User: The target is a DNA (cytosine-5-)-methyltransferase from Eubacteriales.

Target sequence: MLVAENVRGFDKLEKNAELFKVFLKNFYNAWGLEARETIKPISVKYVKEKGGNPYLRFDYEMYGKKEWLHVTGSGTWY

Starting nanobody, numbered sequentially: QVKLEESGGGLVQAGGSLRLSCAASGRTSSIKTVGWFRQTPGKERELVAAIFLRTGFPHYADSVKGRFTISRDNAKSTVYLQMNSLKPEDTAVYYCAATDRDTDLDYWGPGTQVTVSS

The predicted pose of the binder on its target:
Amino acid sequence: MLVAENVRGFDKLEKNAELFKVFLKNFYNAWGLEARETIKPISVKYVKEKGGNPYLRFDYEMYGKKEWLHVTGSGTWY
Amino acid sequence: QVKLEESGGGLVQAGGSLRLSCAASGRTSSIKTVGWFRQTPGKERELVAAIFLRTGFPHYADSVKGRFTISRDNAKSTVYLQMNSLKPEDTAVYYCAATDRDTDLDYWGPGTQVTVSS
Repeated sequence: MLVAENVRGFDKLEKNAELFKVFLKNFYNAWGLEARETIKPISVKYVKEKGGNPYLRFDYEMYGKKEWLHVTGSGTWY
Repeated sequence: QVKLEESGGGLVQAGGSLRLSCAASGRTSSIKTVGWFRQTPGKERELVAAIFLRTGFPHYADSVKGRFTISRDNAKSTVYLQMNSLKPEDTAVYYCAATDRDTDLDYWGPGTQVTVSS
């Protein structure tokens, strides 16, 4: 079970905190038991690129290797 | 009971392309996620790509973003991995895994060897 509030940068998400909580629960539950046991959150931050839609950048480890993804405003990720 | 079988592996020169297939048979209606993983001898298994069947959205490991594409054909219960711009570092046994929605257990294929020569 991952706790969104413990992820570095959570406290700076302000209005986006609920988006991240929902994402993290759904992301963790999208994987099978073996894979989810290897997931270690690193950090989250809000990003607004010039000319682009805002997103949350989530950095994590899976199987001991650093990975990342972007969480959209609708809660999907890529 | 779900059975997975990978195909499409082989020997290819650096810069080349391969397309892997993961065919699922048996009780496939409860599968929520299909992933591709790879492993070299003496190293930990690593993520390559996944597709989340509820949304249809793909996800990729950092090392393959922009080079590999995961896709599915629900009518044929098959997931594909298009691998472009292959590098010697991509050499590994590639496994597909399907996650059961109800139990969260994974079913694994036997793997297919991909060898990228320089």

Advisor: All structures and binding outcomes here are predictions, not experimental measurements.

User: Round 1 pairs Thr99Leu with Asp106His in CDR3. Thr99 touches target Gly32, and Asp106 lies near the like-charged target Glu34. Is the pair predicted to be beneficial?

Advisor: No, it is severely detrimental. No reliable pose emerges, and neither substitution can be blamed alone.

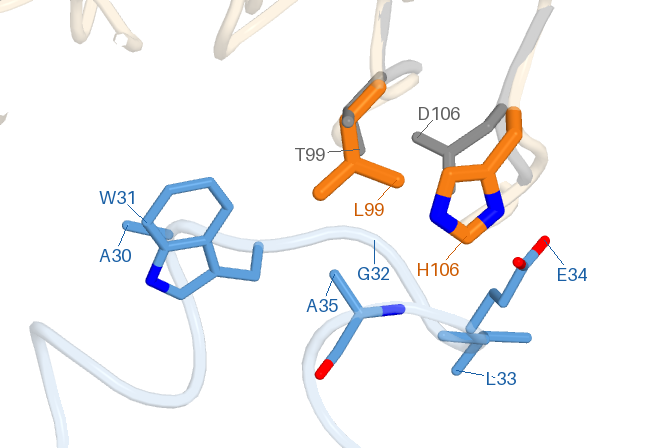
Thr99Leu and Asp106His on the parent's pose near target Gly32 and Glu34, with old side chains gray, new ones orange and target residues blue. Here and below, any dashes link polar atoms that lie close in one sampled model; some don't hold up in repeat predictions, and the text doesn't count them.

User: Do Lys32His and Thr33Asp help or hinder? These CDR1 positions hydrogen-bond to the backbone of target Asn29 and Ala30, respectively.

Advisor: They are a major predicted hindrance. The binder finds no convincing placement, perhaps because those bonds anchor the loop.

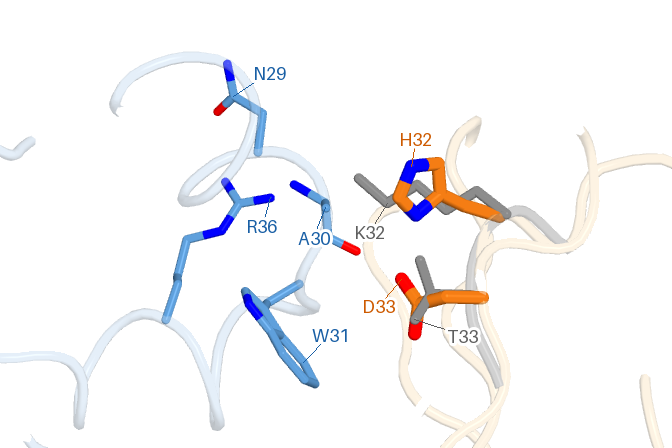
Lys32His and Thr33Asp on the parent's pose near target Asn29 and Ala30.

User: Do Thr55Lys and Leu105Ala weaken the modelled interaction? Thr55 in CDR2 has no steady contact, and Leu105 grazes target Leu33.

Advisor: No, it tightens, and this becomes the parent sequence. Lys55 brushes target Thr76, and Ala105 makes no lasting contact. Binder Asp106 and Trp108 gain hydrogen bonds to target Glu34, so CDR3 may sit better.

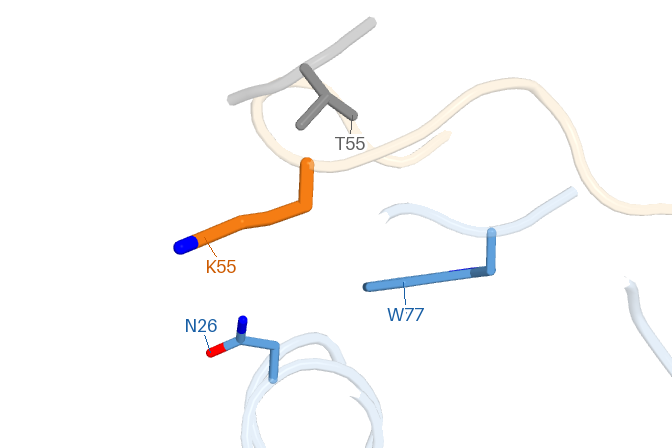
Thr55Lys near target Asn26 and Trp77.

User: Is Lys55Asp, replacing that light touch on target Thr76, predicted to bind worse than the parent?

Advisor: Yes, worse. Asp55 loses the touch, and binder Trp108 loses its bond to target Glu34. Lysine's reach or positive charge may suit this spot better.

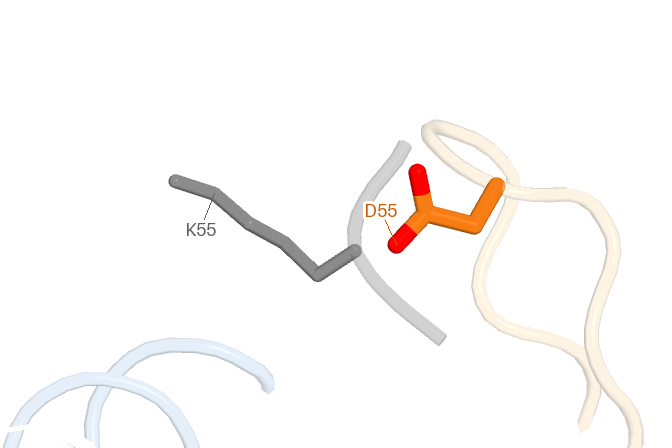
Lys55Asp with the parent overlaid on the new pose, no target residue being close enough to draw.

User: What's the verdict on Arg54Gly, at a CDR2 position without steady target contact?

Advisor: Favorable: stronger predicted binding, so it joins the parent sequence. Gly54 makes no steady contact either, leaving the gain unexplained.

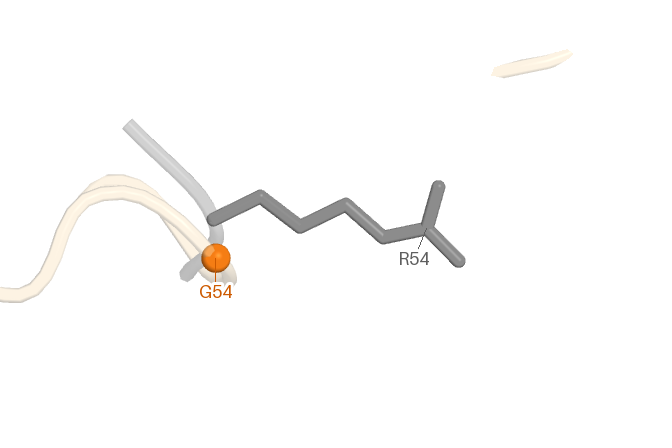
Arg54Gly, with no target residue near enough to draw.

User: How would you classify Thr99Phe with Asp104Asn? Thr99 touches target Gly32, while Asp104 pairs backbones with target Leu33 and salt-bridges target Arg36.

Advisor: Affinity-enhancing in the model, and both are carried forward. Phe99 packs against target Trp31, Gly32 and Ala35. Asn104 keeps the backbone pairing and hydrogen-bonds to Arg36. Binder Lys32 and Phe37 also gain contact with Trp31, suggesting a snugger fit around that tryptophan.

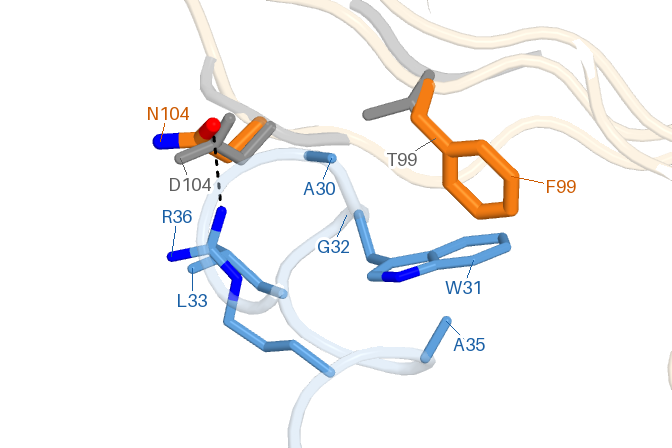
Thr99Phe and Asp104Asn near target Trp31, Leu33 and Arg36.

User: Is Phe99Leu, replacing the ring against target Trp31, Gly32 and Ala35, expected to be beneficial?

Advisor: No, it is highly detrimental. Leu99 touches target Ala30, Trp31 and Gly32 but misses Ala35, and binder Lys32 loses its hold on Trp31. The broad ring probably fills this space better.

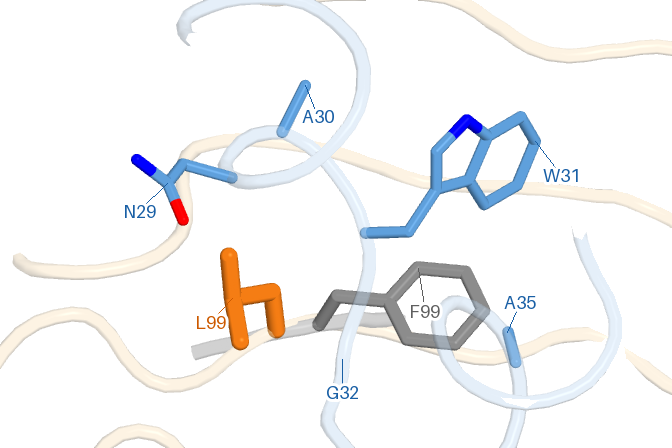
Phe99Leu near target Trp31, Gly32 and Ala35.

User: Is Asn104Asp a help, a hindrance or neither? Asn104 bonds to target Leu33 and Arg36.

Advisor: A large predicted hindrance. Asp104 leaves both partners and only skims target Arg57 and Trp68, suggesting a shifted pose. Aspartate held this site in earlier designs, so the preference for asparagine may depend on its neighbors, such as binder Phe99.

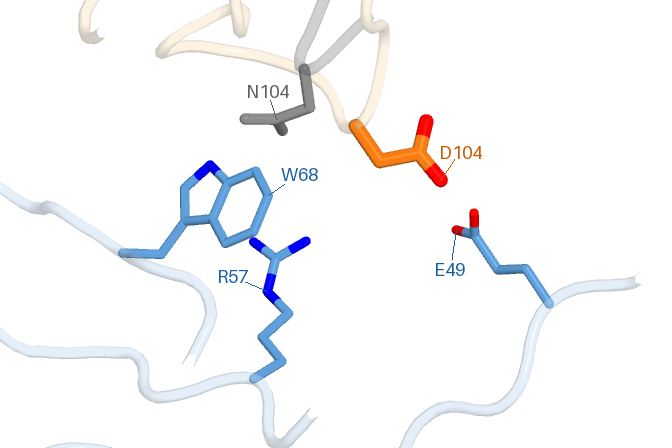
Asn104Asp near target Arg57 and Trp68, with the parent overlaid on the new pose.

User: Do Asn104Arg and Ala105Thr weaken the computed interaction? Asn104 holds target Leu33 and Arg36, and Ala105 now grazes target Gly32.

Advisor: Yes, they weaken it. Thr105 still grazes Gly32, and Arg104 keeps the backbone pairing but loses the bond to Arg36. Two arginines may repel, though neither substitution is isolated.

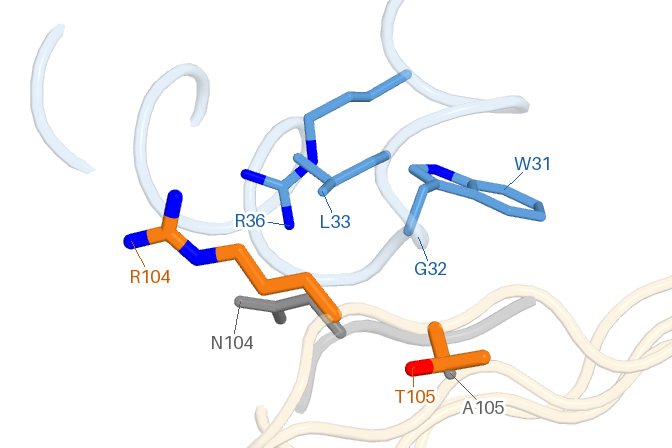
Asn104Arg and Ala105Thr near target Gly32, Leu33 and Arg36.

User: Is Phe52Trp with Asp106Asn worse than the parent? Phe52 in CDR2 contacts target Ala30, Trp31 and Trp77. Asp106 hydrogen-bonds to the target backbone at Leu33, Glu34 and Ala35.

Advisor: Yes, it is predicted to be far worse, with no dependable pose. Tryptophan may crowd its site, or asparagine may accept those hydrogen bonds less well.

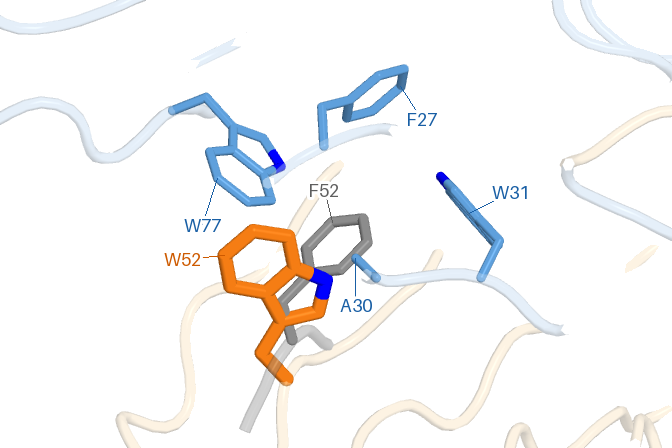
Phe52Trp on the parent's pose near target Ala30, Trp31 and Trp77.

User: What about Phe52Ile with Asp106Glu, replacing that same ring and backbone-binding aspartate?

Advisor: Unfavorable: much weaker predicted binding, without a settled pose. Glutamate keeps the charge but may be too long, while isoleucine lacks an aromatic face. Either could be responsible.

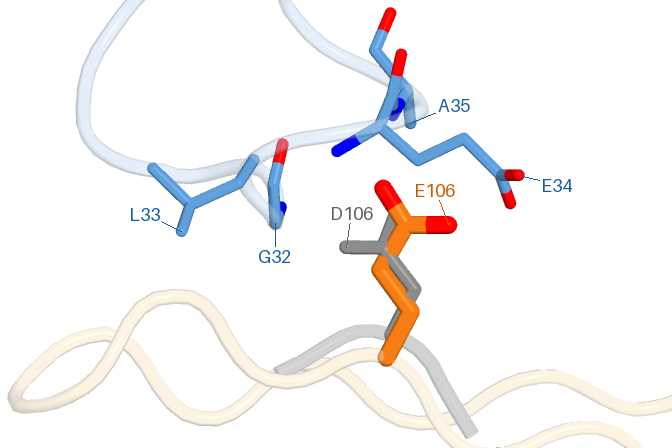
Asp106Glu on the parent's pose near target Leu33, Glu34 and Ala35.

User: How does Thr33Val with Asp106Lys classify? Both original residues bond to the target backbone, Thr33 at Ala30 and Asp106 from Leu33 to Ala35.

Advisor: Sharply affinity-reducing in the model, with no credible pose. Valine lacks the hydroxyl and lysine cannot accept hydrogen bonds as aspartate does, which may outweigh any attraction to target Glu34.

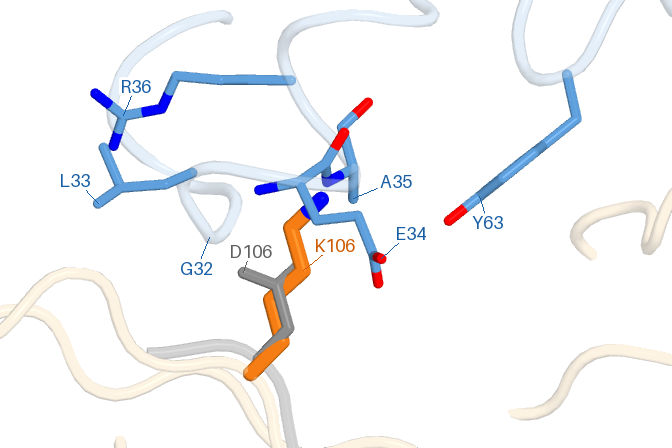
Asp106Lys on the parent's pose near target Leu33, Glu34 and Ala35.

User: Are Thr33Ile and Asn104Gln expected to be beneficial? Thr33 bonds to target Ala30, and Asn104 to target Leu33 and Arg36.

Advisor: No, together they are very detrimental. Ile33 rests against target Ala30 and Trp31, and Gln104 keeps the backbone pairing but merely packs against Arg36. Binder Lys32 also loses its bonds to target Asn29 and Trp31. Packing seems a poor replacement for these hydrogen bonds.

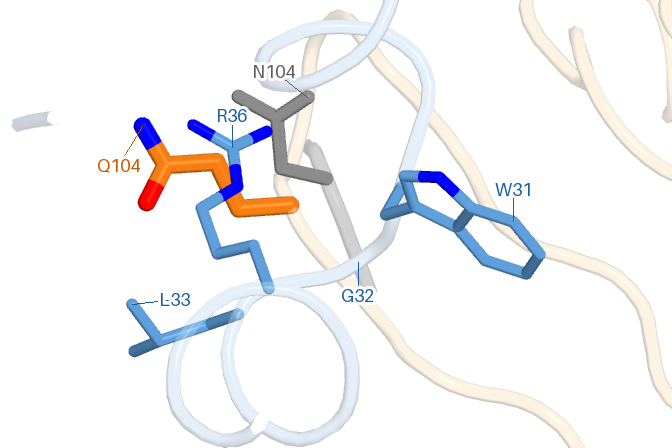
Asn104Gln near target Leu33 and Arg36.

User: Do Gly56Ser and Phe99Leu help or hinder? Gly56 skims target Thr76, and Phe99 covers target Trp31, Gly32 and Ala35.

Advisor: They are a serious predicted hindrance. Ser56 still skims Thr76, while Leu99 reaches only target Ala30 and Trp31. Phe99Leu alone did similar damage, so it is the likely cause.

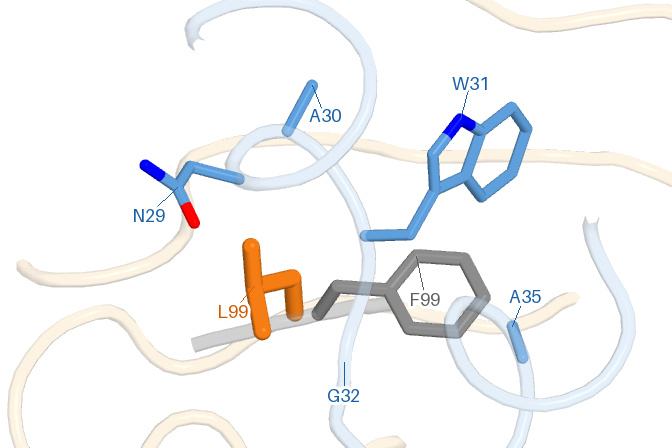
Phe99Leu near target Ala30, Trp31 and Gly32.

User: Do Phe99Ser and Asp106His weaken the modelled interaction? Both original residues grip the target stretch from Trp31 to Ala35.

Advisor: Yes, drastically, and no trustworthy pose remains. Losing both the ring and the carboxylate probably unseats CDR3.

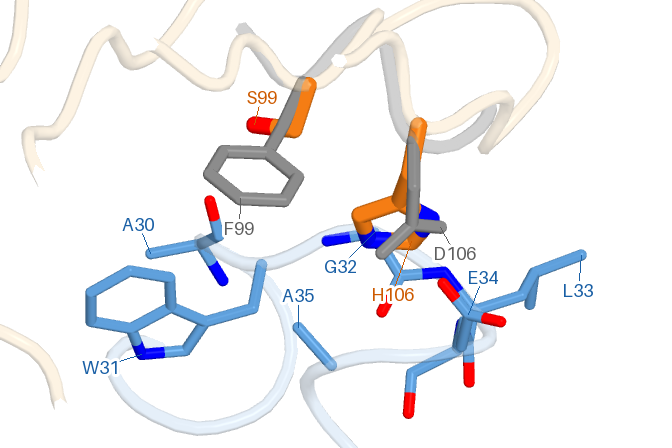
Phe99Ser and Asp106His on the parent's pose near target Trp31 through Ala35.

User: Is Phe57Met worse than the parent? Phe57 in CDR2 leans on target Tyr78.

Advisor: No, their predicted binding is comparable, and the parent keeps Phe57. Methionine also leans on Tyr78, so a ring seems optional here.

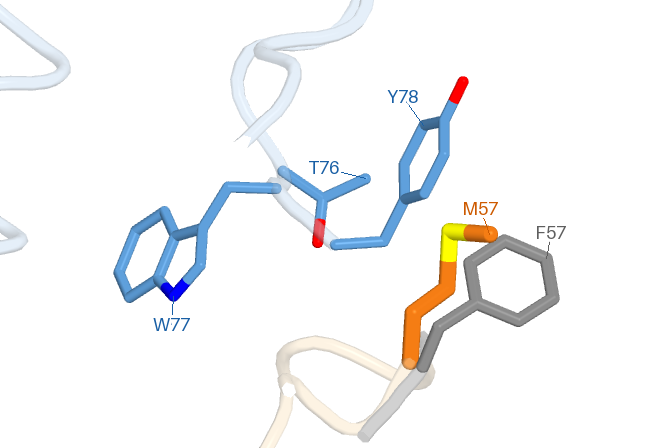
Phe57Met near target Thr76, Trp77 and Tyr78.

User: What's the verdict on Phe52Ala, replacing the ring against target Ala30, Trp31 and Trp77?

Advisor: Unfavorable: far weaker predicted binding. Ala52 makes no steady contact, and binder Phe37, Phe57 and Asp62 lose interactions too. The ring probably steadies the wider interface.

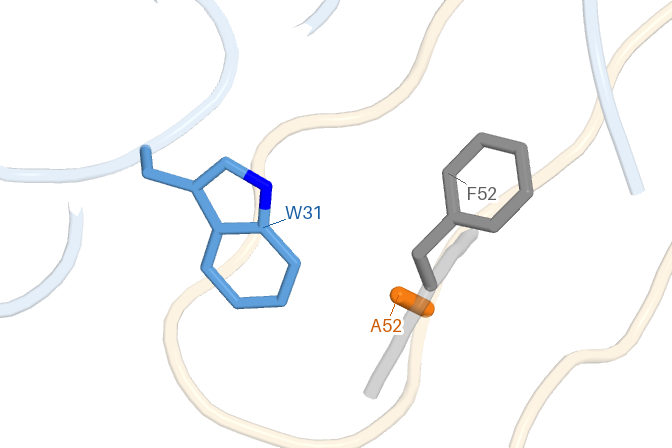
Phe52Ala near target Trp31, with the parent overlaid on the new pose.

User: Which design is best overall, and what does this target want?

Advisor: The round 6 design, carrying Arg54Gly, Thr55Lys, Thr99Phe, Asp104Asn and Leu105Ala, is predicted to bind far better than the start.

Its sequence: QVKLEESGGGLVQAGGSLRLSCAASGRTSSIKTVGWFRQTPGKERELVAAIFLGKGFPHYADSVKGRFTISRDNAKSTVYLQMNSLKPEDTAVYYCAAFDRDTNADYWGPGTQVTVSS

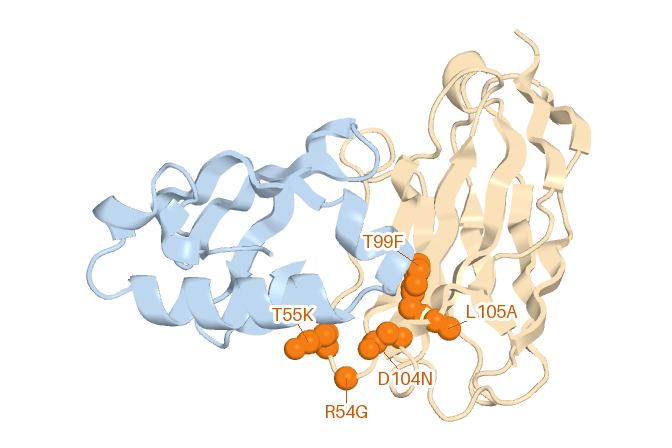
The whole final complex, with the target pale blue, the binder pale orange and side chains that differ from the start as orange spheres.

The predictions favor surrounding target Trp31 with hydrophobic side chains, especially binder Phe52 and Phe99, backed by Phe37, Leu47 and Ala50. They also favor Asn104 facing target Leu33 and Arg36, and Lys55 beside target Trp77. Binder Lys32, Thr33 and Asp106 hydrogen-bond to the target backbone and look worth keeping, although they were only changed in pairs.

Binder Glu46, His59 and Asp62 add polar contacts with target Lys65, Tyr60 and Trp68, respectively, but were never varied. Binder position 54 does better with glycine than arginine, and 57 accepts phenylalanine or methionine.

The predictions argue against shrinking the rings at binder positions 52 and 99, placing aspartate at 55, restoring it at 104 in this design, or giving up hydrogen bonds to the target backbone.